Fitting a nanobody to a bacterial MerR family transcriptional regulator

This site, near the N-terminus of a bacterial MerR family transcriptional regulator, posed a problem of mixed chemistry. Its phenylalanines and leucines lie among glutamates, so a binder had to cover greasy side chains without stranding the nearby charges away from water. All structures and binding effects described here are model predictions, and experiments might show something different.

Target sequence: MNELTIGEAAEFLGITTRALRHWDTIGLLEPQWRNHSDYRLYTEEDLTKAFTILVYREAGLSLKTIQNILEEPSTEKEHLQRQLKLLKQEIFRKESAILSVEKLLRGETSMTPQDFANAFSHDWSENYADYRDEAESRWGESEEWAASQSKVRSMSTNDWQNAQASDAAFVSELHSAWQAGVRPGSAAADRIVALHREQIDQWYESSLSKQLILAQMYVSDDRFAAHYQGLAPYLLELVRDAAQRGGVDVDNPSWV

Starting nanobody: DVQLVESGGGLVQAGGSLRVSCAASGRTKLISAMGWFRQAPGKEREFVAAIMFLEGIIYYADSVKGRFTISRDSAKNTVYLQMNSLKPEDTAVYYCAAIRGINLPSPEPPSTYDYWGQGTQVTVSS

This is the structural model for those sequences.
Amino acid sequence: MNELTIGEAAEFLGITTRALRHWDTIGLLEPQWRNHSDYRLYTEEDLTKAFTILVYREAGLSLKTIQNILEEPSTEKEHLQRQLKLLKQEIFRKESAILSVEKLLRGETSMTPQDFANAFSHDWSENYADYRDEAESRWGESEEWAASQSKVRSMSTNDWQNAQASDAAFVSELHSAWQAGVRPGSAAADRIVALHREQIDQWYESSLSKQLILAQMYVSDDRFAAHYQGLAPYLLELVRDAAQRGGVDVDNPSWV
Amino acid sequence: DVQLVESGGGLVQAGGSLRVSCAASGRTKLISAMGWFRQAPGKEREFVAAIMFLEGIIYYADSVKGRFTISRDSAKNTVYLQMNSLKPEDTAVYYCAAIRGINLPSPEPPSTYDYWGQGTQVTVSS
């Protein structure tokens, strides 16, 4: 068996001698042997462990996490699943940044209706590209899109915090109305519909027809289901009734 | 520097067997893998087989899988290619190659390899 000095091991592994000393110090990789001058000697077994550590590092795991996996191998799957989700999120962010750069090169704004609708959602990573393409196809050249983009560009951190609080208050009111058995067409139901329209009005001029189209979208898209706590169908019932009484063709609403 | 020396080539009848070997000498401590390539006249070098030293993982080209076996002498920096059921299409110069340090990319591209032998002729007659 050929043993390597720390300098040879560092060269073989493509890392620094400082990294190998650090791994030894923290107990992550302790070489089995030392020569008569007390220099570290790395065996093939040590180099195989080092290779394993480098594979996990390439996957983006911290040294602490790698040490936990090596000490308790049954935890590996859970750590790798969590890291996979984080990597998918980073890919999603970079793809979003690329699209924003492409839009700026074309003279467009970087924010979409998806960004606006999902300002209160944290699950971007798996569906963003598909939803963005659909949103641009539907609304990319509308005045509402331009108005919402202008609004977003001007918002401070405090403005975003207020918008989130207002949306959370609306969802709470919707849930309370559901628990109280508030029926479509009642005065209490129409107050919920008005509150929902006030949420839309923060971004662009709304209408009962636009409101109905949005409520239908909330039901048809699983991404909104968690946001409304399963009450998107209930909201649609309330809005549909109000829109019908308001003269909207509820079977064929128009974005007007 | 690392030097690779092939041996064991020659003439063999179709259906026959031949074993070639490659001995590495010089600064061999940093070799992490060795493999075999072949080049027929007028063609580019093609991957045949490789063995990764730390994990023992072995790769074969589809054209030789099941007929050829690569092996390593664990006490030496020597690899062998046992070639069975040889066909006239296997006629080529067989080159040994080695990788310096660990490298995570696939071992099939010739650009992955840092050291090359002079080659040994294998001729399969019909």

Numbering is sequential along each chain, not by an antibody scheme, and all substitutions are in the nanobody. Each mutant was built on and compared with the reference, the best design up to that point. The first reference was the starting nanobody, which could not be placed reliably on the target.

The first mutant combined p.Leu30Ser and p.Ser32Val in CDR1, where neither old residue had assignable contacts. It was inferior by the score. Its placement was also uncertain, leaving no structural explanation.

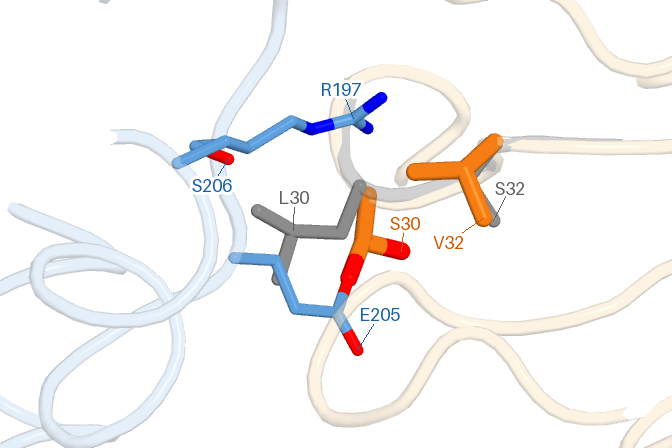
Substitutions p.Leu30Ser and p.Ser32Val near target Arg197, Glu205 and Ser206, with the old binder laid onto the new pose, old side chains gray, new ones orange and target residues blue. Only one of the repeated predictions is pictured each time, with dashes for its possible hydrogen bonds; the discussion ignores those that don't recur across predictions.

Next came p.Glu55Tyr in CDR2 with p.Gly101Lys, p.Ile102Tyr and p.Leu104Arg in CDR3, again replacing residues without known partners. Predicted binding was weaker. The added aromatic rings and positive charges produced no dependable binding mode.

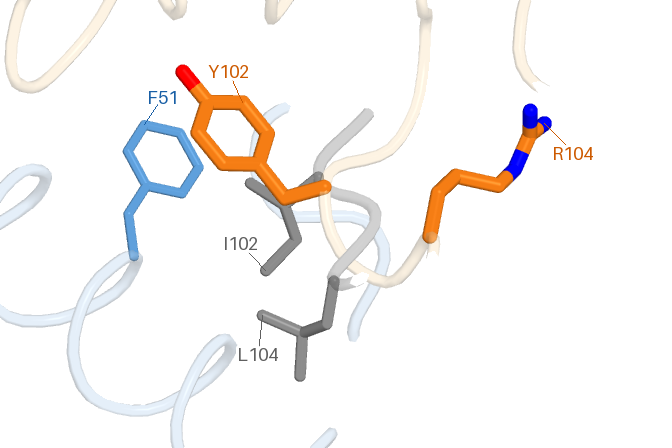
Substitutions p.Ile102Tyr and p.Leu104Arg near target Phe51, with the old binder laid onto the new pose.

Another mutant paired p.Gly56Asp in CDR2 with p.Ile102Val in CDR3, neither at an established contact. The pair was predicted to be tolerated, with essentially no change. Placement remained unresolved, and the starting design stayed the reference.

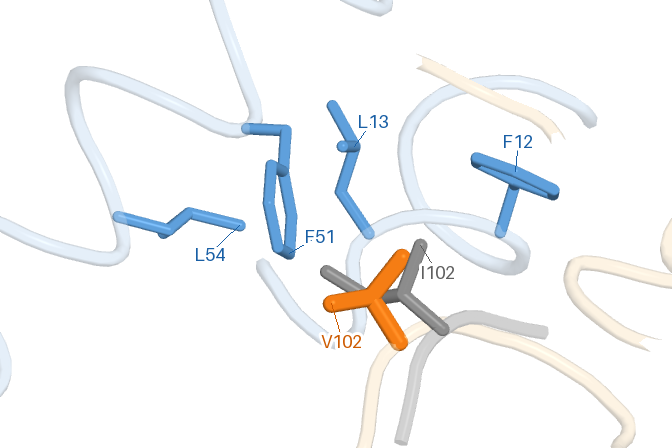
Substitution p.Ile102Val with target Phe12, Leu13, Phe51 and Leu54.

The substitution p.Ile102Val was then tried with p.Glu55Gly, p.Arg100His and p.Asn103Ser, still without contacts for the old residues. This mutant was superior by the score, and all four were carried forward. A defined interface appeared: nanobody Val102 lay against target Phe12, Leu13 and Phe51 and shared a main-chain hydrogen bond with Phe12. His100 hydrogen-bonded to target Glu11, Gly55 grazed target Glu44, and Ser103 had no steady partner. Removing Glu55 may have relieved repulsion from that glutamate, though no substitution could be credited individually.

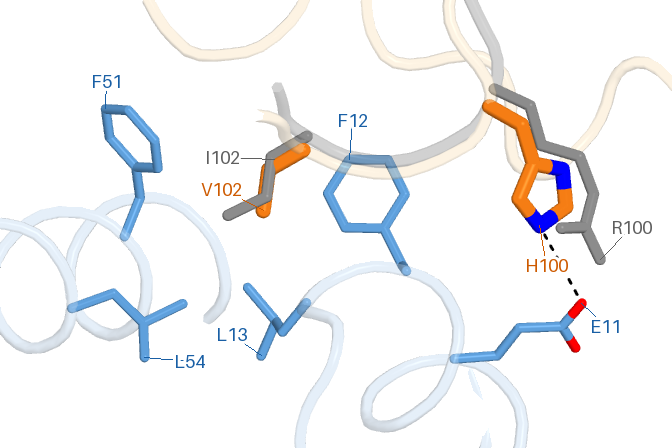
Substitutions p.Ile102Val and p.Arg100His with target Glu11, Phe12, Leu13, Phe51 and Leu54.

On this reference, p.Arg27Thr, p.Leu30Gly and p.Ser32Asn in CDR1 joined p.Val102Asp. Nanobody Arg27 had formed a salt bridge with target Glu11, Leu30 had covered target Leu4, Glu8, Glu11 and Phe12, and both Ser32 and Val102 had met target Phe12. The set was predicted to be severely damaging. No reliable pose survived, plausibly because it stripped away packing and a charge pair while putting a carboxylate against hydrophobic residues.

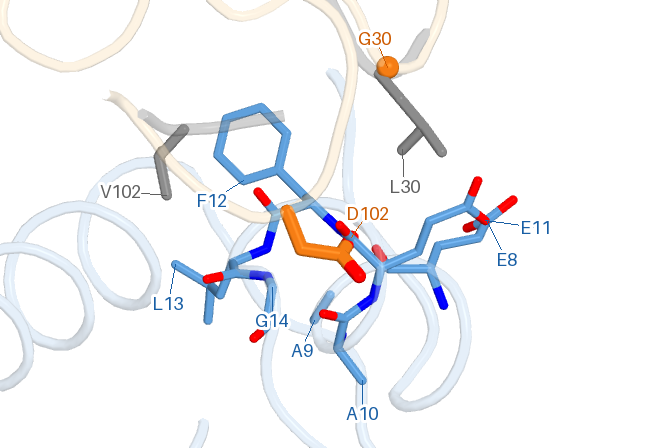
Substitutions p.Val102Asp and p.Leu30Gly, laid onto the earlier pose, beside the target stretch from Glu8 to Gly14.

The pair p.Arg27Asn and p.Lys29His replaced the Arg27 bridge to target Glu11 and a lysine that lay along target Leu4 and Glu8, pairing with the latter's charge. Predicted binding was much weaker. The pose became uncertain, probably because asparagine and a mostly neutral histidine have neither the reach nor the charge for those salt bridges.

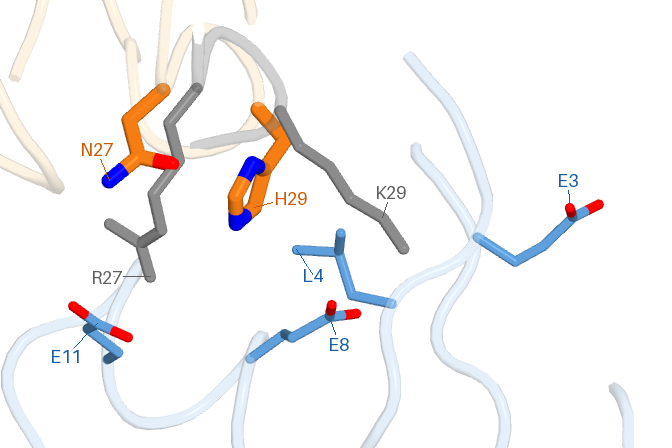
Substitutions p.Lys29His and p.Arg27Asn with target Glu3, Leu4, Glu8 and Glu11.

With p.Leu54Trp and p.Gly101Tyr, aromatics replaced a CDR2 leucine nestled against target Phe12, Leu47 and Phe51 and a CDR3 glycine that brushed target Phe12. The mutant was expected to be a far weaker binder. It could not be positioned with confidence, and either ring may have been too bulky for the space.

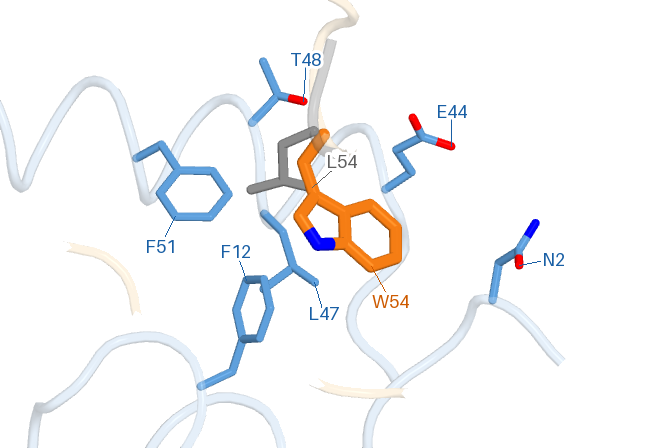
Substitution p.Leu54Trp with target Asn2, Phe12, Glu44, Leu47, Thr48 and Phe51.

The following mutant carried p.Leu30Glu, p.Ser32Asn, p.Phe53Trp and p.Leu104Ser. Nanobody Leu30 and Ser32 had rested on target Phe12, Phe53 had skimmed target Glu44, and Leu104 had leaned on target Phe51 and Glu58. It proved markedly inferior by the score. The defined interface disappeared, likely reflecting the loss of two packing leucines and a new negative charge near target Glu8 and Glu11.

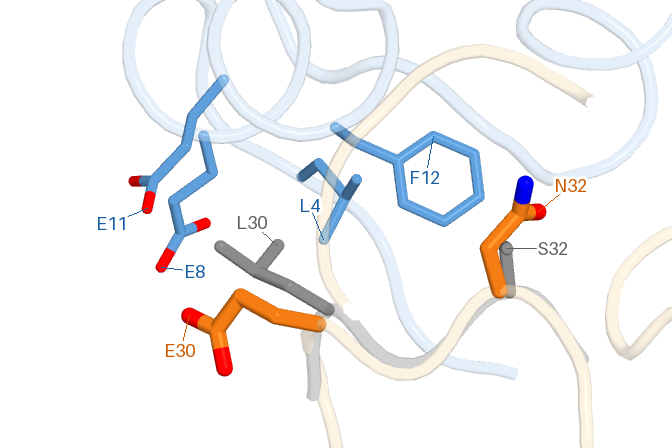
Substitutions p.Leu30Glu and p.Ser32Asn, laid onto the earlier pose, with target Leu4, Glu8, Glu11 and Phe12.

Both p.Phe53Val and p.Gly101Asp altered residues with only glancing contacts, to target Glu44 and Phe12 respectively. Together they were predicted to be highly damaging. No trustworthy pose remained, which such light contacts did not explain. An aspartate may have been unwelcome beside the target's ring, or either old residue may have supported its loop's shape.

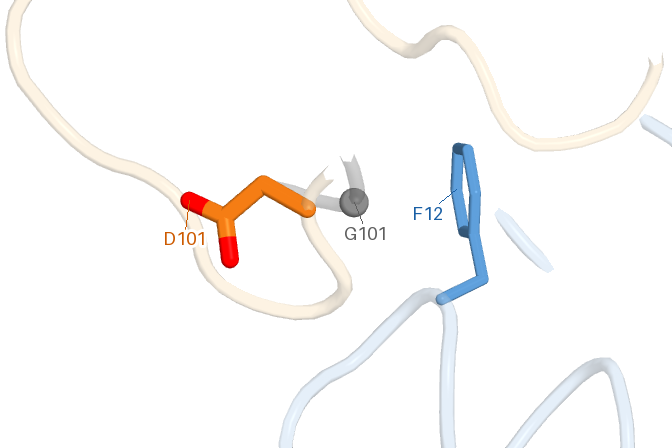
Substitution p.Gly101Asp, laid onto the earlier pose, beside target Phe12.

Then p.Leu30Ala shortened the leucine spanning target Leu4, Glu8, Glu11 and Phe12, while p.His100Lys replaced the histidine bonded to target Glu11. Predicted binding was weaker. Nanobody Lys100 packed against Glu11 and formed a salt bridge with it, but Ala30 reached only that same glutamate. The new charge pair apparently could not make up for the lost hydrophobic cover.

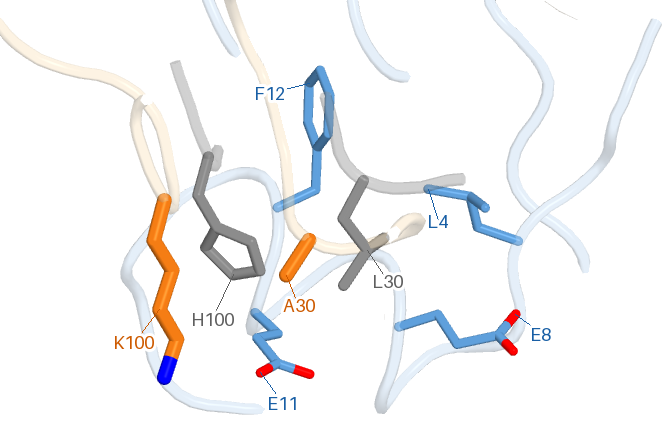
Substitutions p.Leu30Ala and p.His100Lys with target Leu4, Glu8, Glu11 and Phe12.

The substitutions p.Ala33Thr in CDR1 and p.Asp114Asn in CDR3 changed residues with no persistent target contact. The result was expected to be a stronger binder and became the reference. Neither new residue made steady contact either, but nanobody Met52 now packed against target Phe51. The benefit was presumably indirect, through loop positioning or less negative charge facing an acidic site.

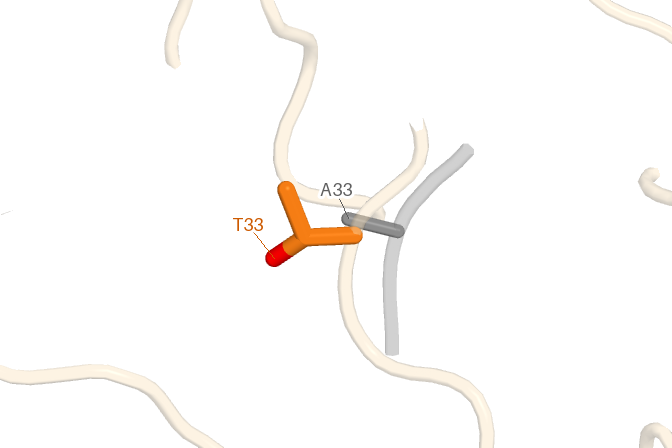
Substitution p.Ala33Thr, with no target residue close enough to be drawn.

Here p.Leu30Ala returned alongside p.Ser32Thr. The leucine had been touching target Leu4, Glu11 and Phe12, and the serine Phe12. By the score, this mutant was greatly inferior. Its placement became unreliable, consistent with losing the leucine's packing, though threonine's extra methyl group might also have crowded the ring.

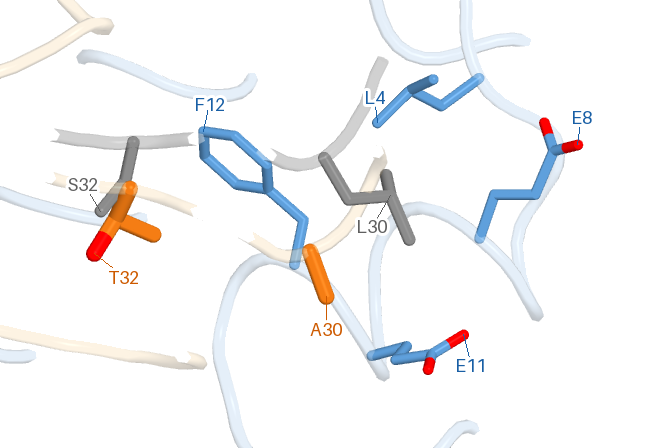
Substitutions p.Leu30Ala and p.Ser32Thr with target Leu4, Glu8, Glu11 and Phe12.

The pair p.Met52Phe and p.Pro105Gly replaced the CDR2 methionine against target Phe51 and a CDR3 proline that just reached target Glu58. It was predicted to be advantageous, and both substitutions entered the reference. Nanobody Phe52 kept the Phe51 contact, while Gly105 had no steady partner. Nanobody Lys29 also gained packing with target Asn2, and Leu54 with target Phe51. Aromatic packing or a more flexible CDR3 could have let the loops settle better.

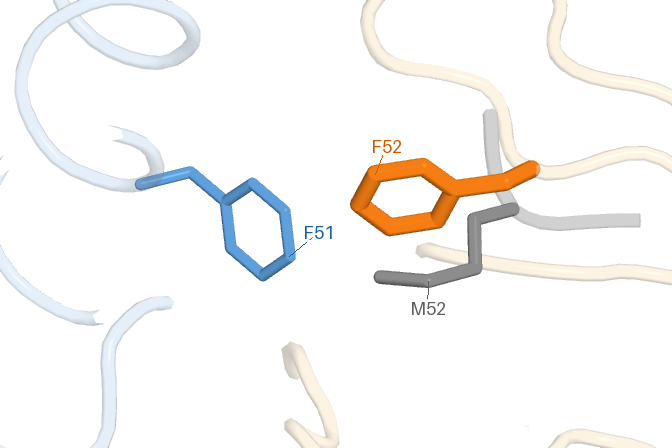
Substitution p.Met52Phe beside target Phe51.

Next, p.Gly55Asn and p.Ser103Thr changed a glycine that grazed target Glu44 and Thr48 and a serine that grazed target Phe51. They were predicted to be tolerated, with no clear difference, and were not kept. Both new residues only brushed Phe51, and nanobody Lys29 lost its contact with target Asn2. These peripheral positions seemed to have room for small neutral side chains.

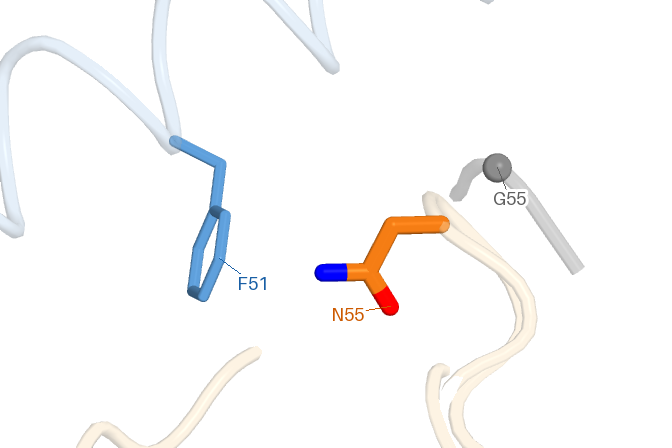
Substitution p.Gly55Asn beside target Phe51.

The combination of p.Gly55Asp and p.Gly101Ser replaced glycines lightly touching target Glu44 and Thr48, and target Phe12, respectively. This mutant was expected to be a weaker binder. Nanobody Ser101 packed against target Phe12 and hydrogen-bonded to the backbone of target Glu11, whereas Asp55 had no stable contact. Repulsion from target Glu44, or strain from losing a flexible glycine, may have outweighed those gains.

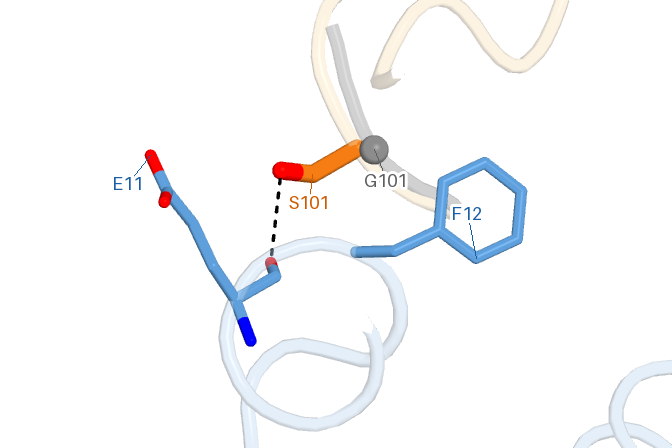
Substitution p.Gly101Ser with target Glu11 and Phe12.

The best design overall carried p.Ala33Thr, p.Met52Phe, p.Glu55Gly, p.Arg100His, p.Ile102Val, p.Asn103Ser, p.Pro105Gly and p.Asp114Asn. It was far superior to the start by the score, although confidence in its predicted interface was only moderate.

Final nanobody: DVQLVESGGGLVQAGGSLRVSCAASGRTKLISTMGWFRQAPGKEREFVAAIFFLGGIIYYADSVKGRFTISRDSAKNTVYLQMNSLKPEDTAVYYCAAIHGVSLGSPEPPSTYNYWGQGTQVTVSS

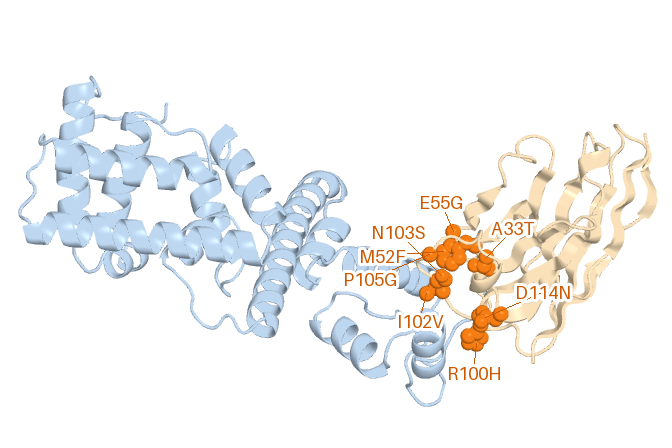
The final complex, with the target pale blue, the binder pale orange and side chains that differ from the start as orange spheres.

For this target, the predictions favored hydrophobic cover over its Phe12 and Phe51. Nanobody Leu54 and Val102 reached both rings, with Val102 adding a backbone hydrogen bond. Leu30 and the small Ser32 met target Phe12, while Phe52 and Leu104 met target Phe51. At the acidic rim, the predictions favored positive or hydrogen-bonding partners: nanobody Lys29 for target Glu8 and His100 for target Glu11. Arg27 also seemed worth keeping, although its earlier salt bridge was not among the final contacts.

The predictions disfavored shortening nanobody Leu30, putting acids at positions 30, 55, 101 or 102, enlarging Leu54 or Gly101, and removing the CDR1 positive charges. Because every substitution was tried in combination, these preferences remained inferences about individual positions.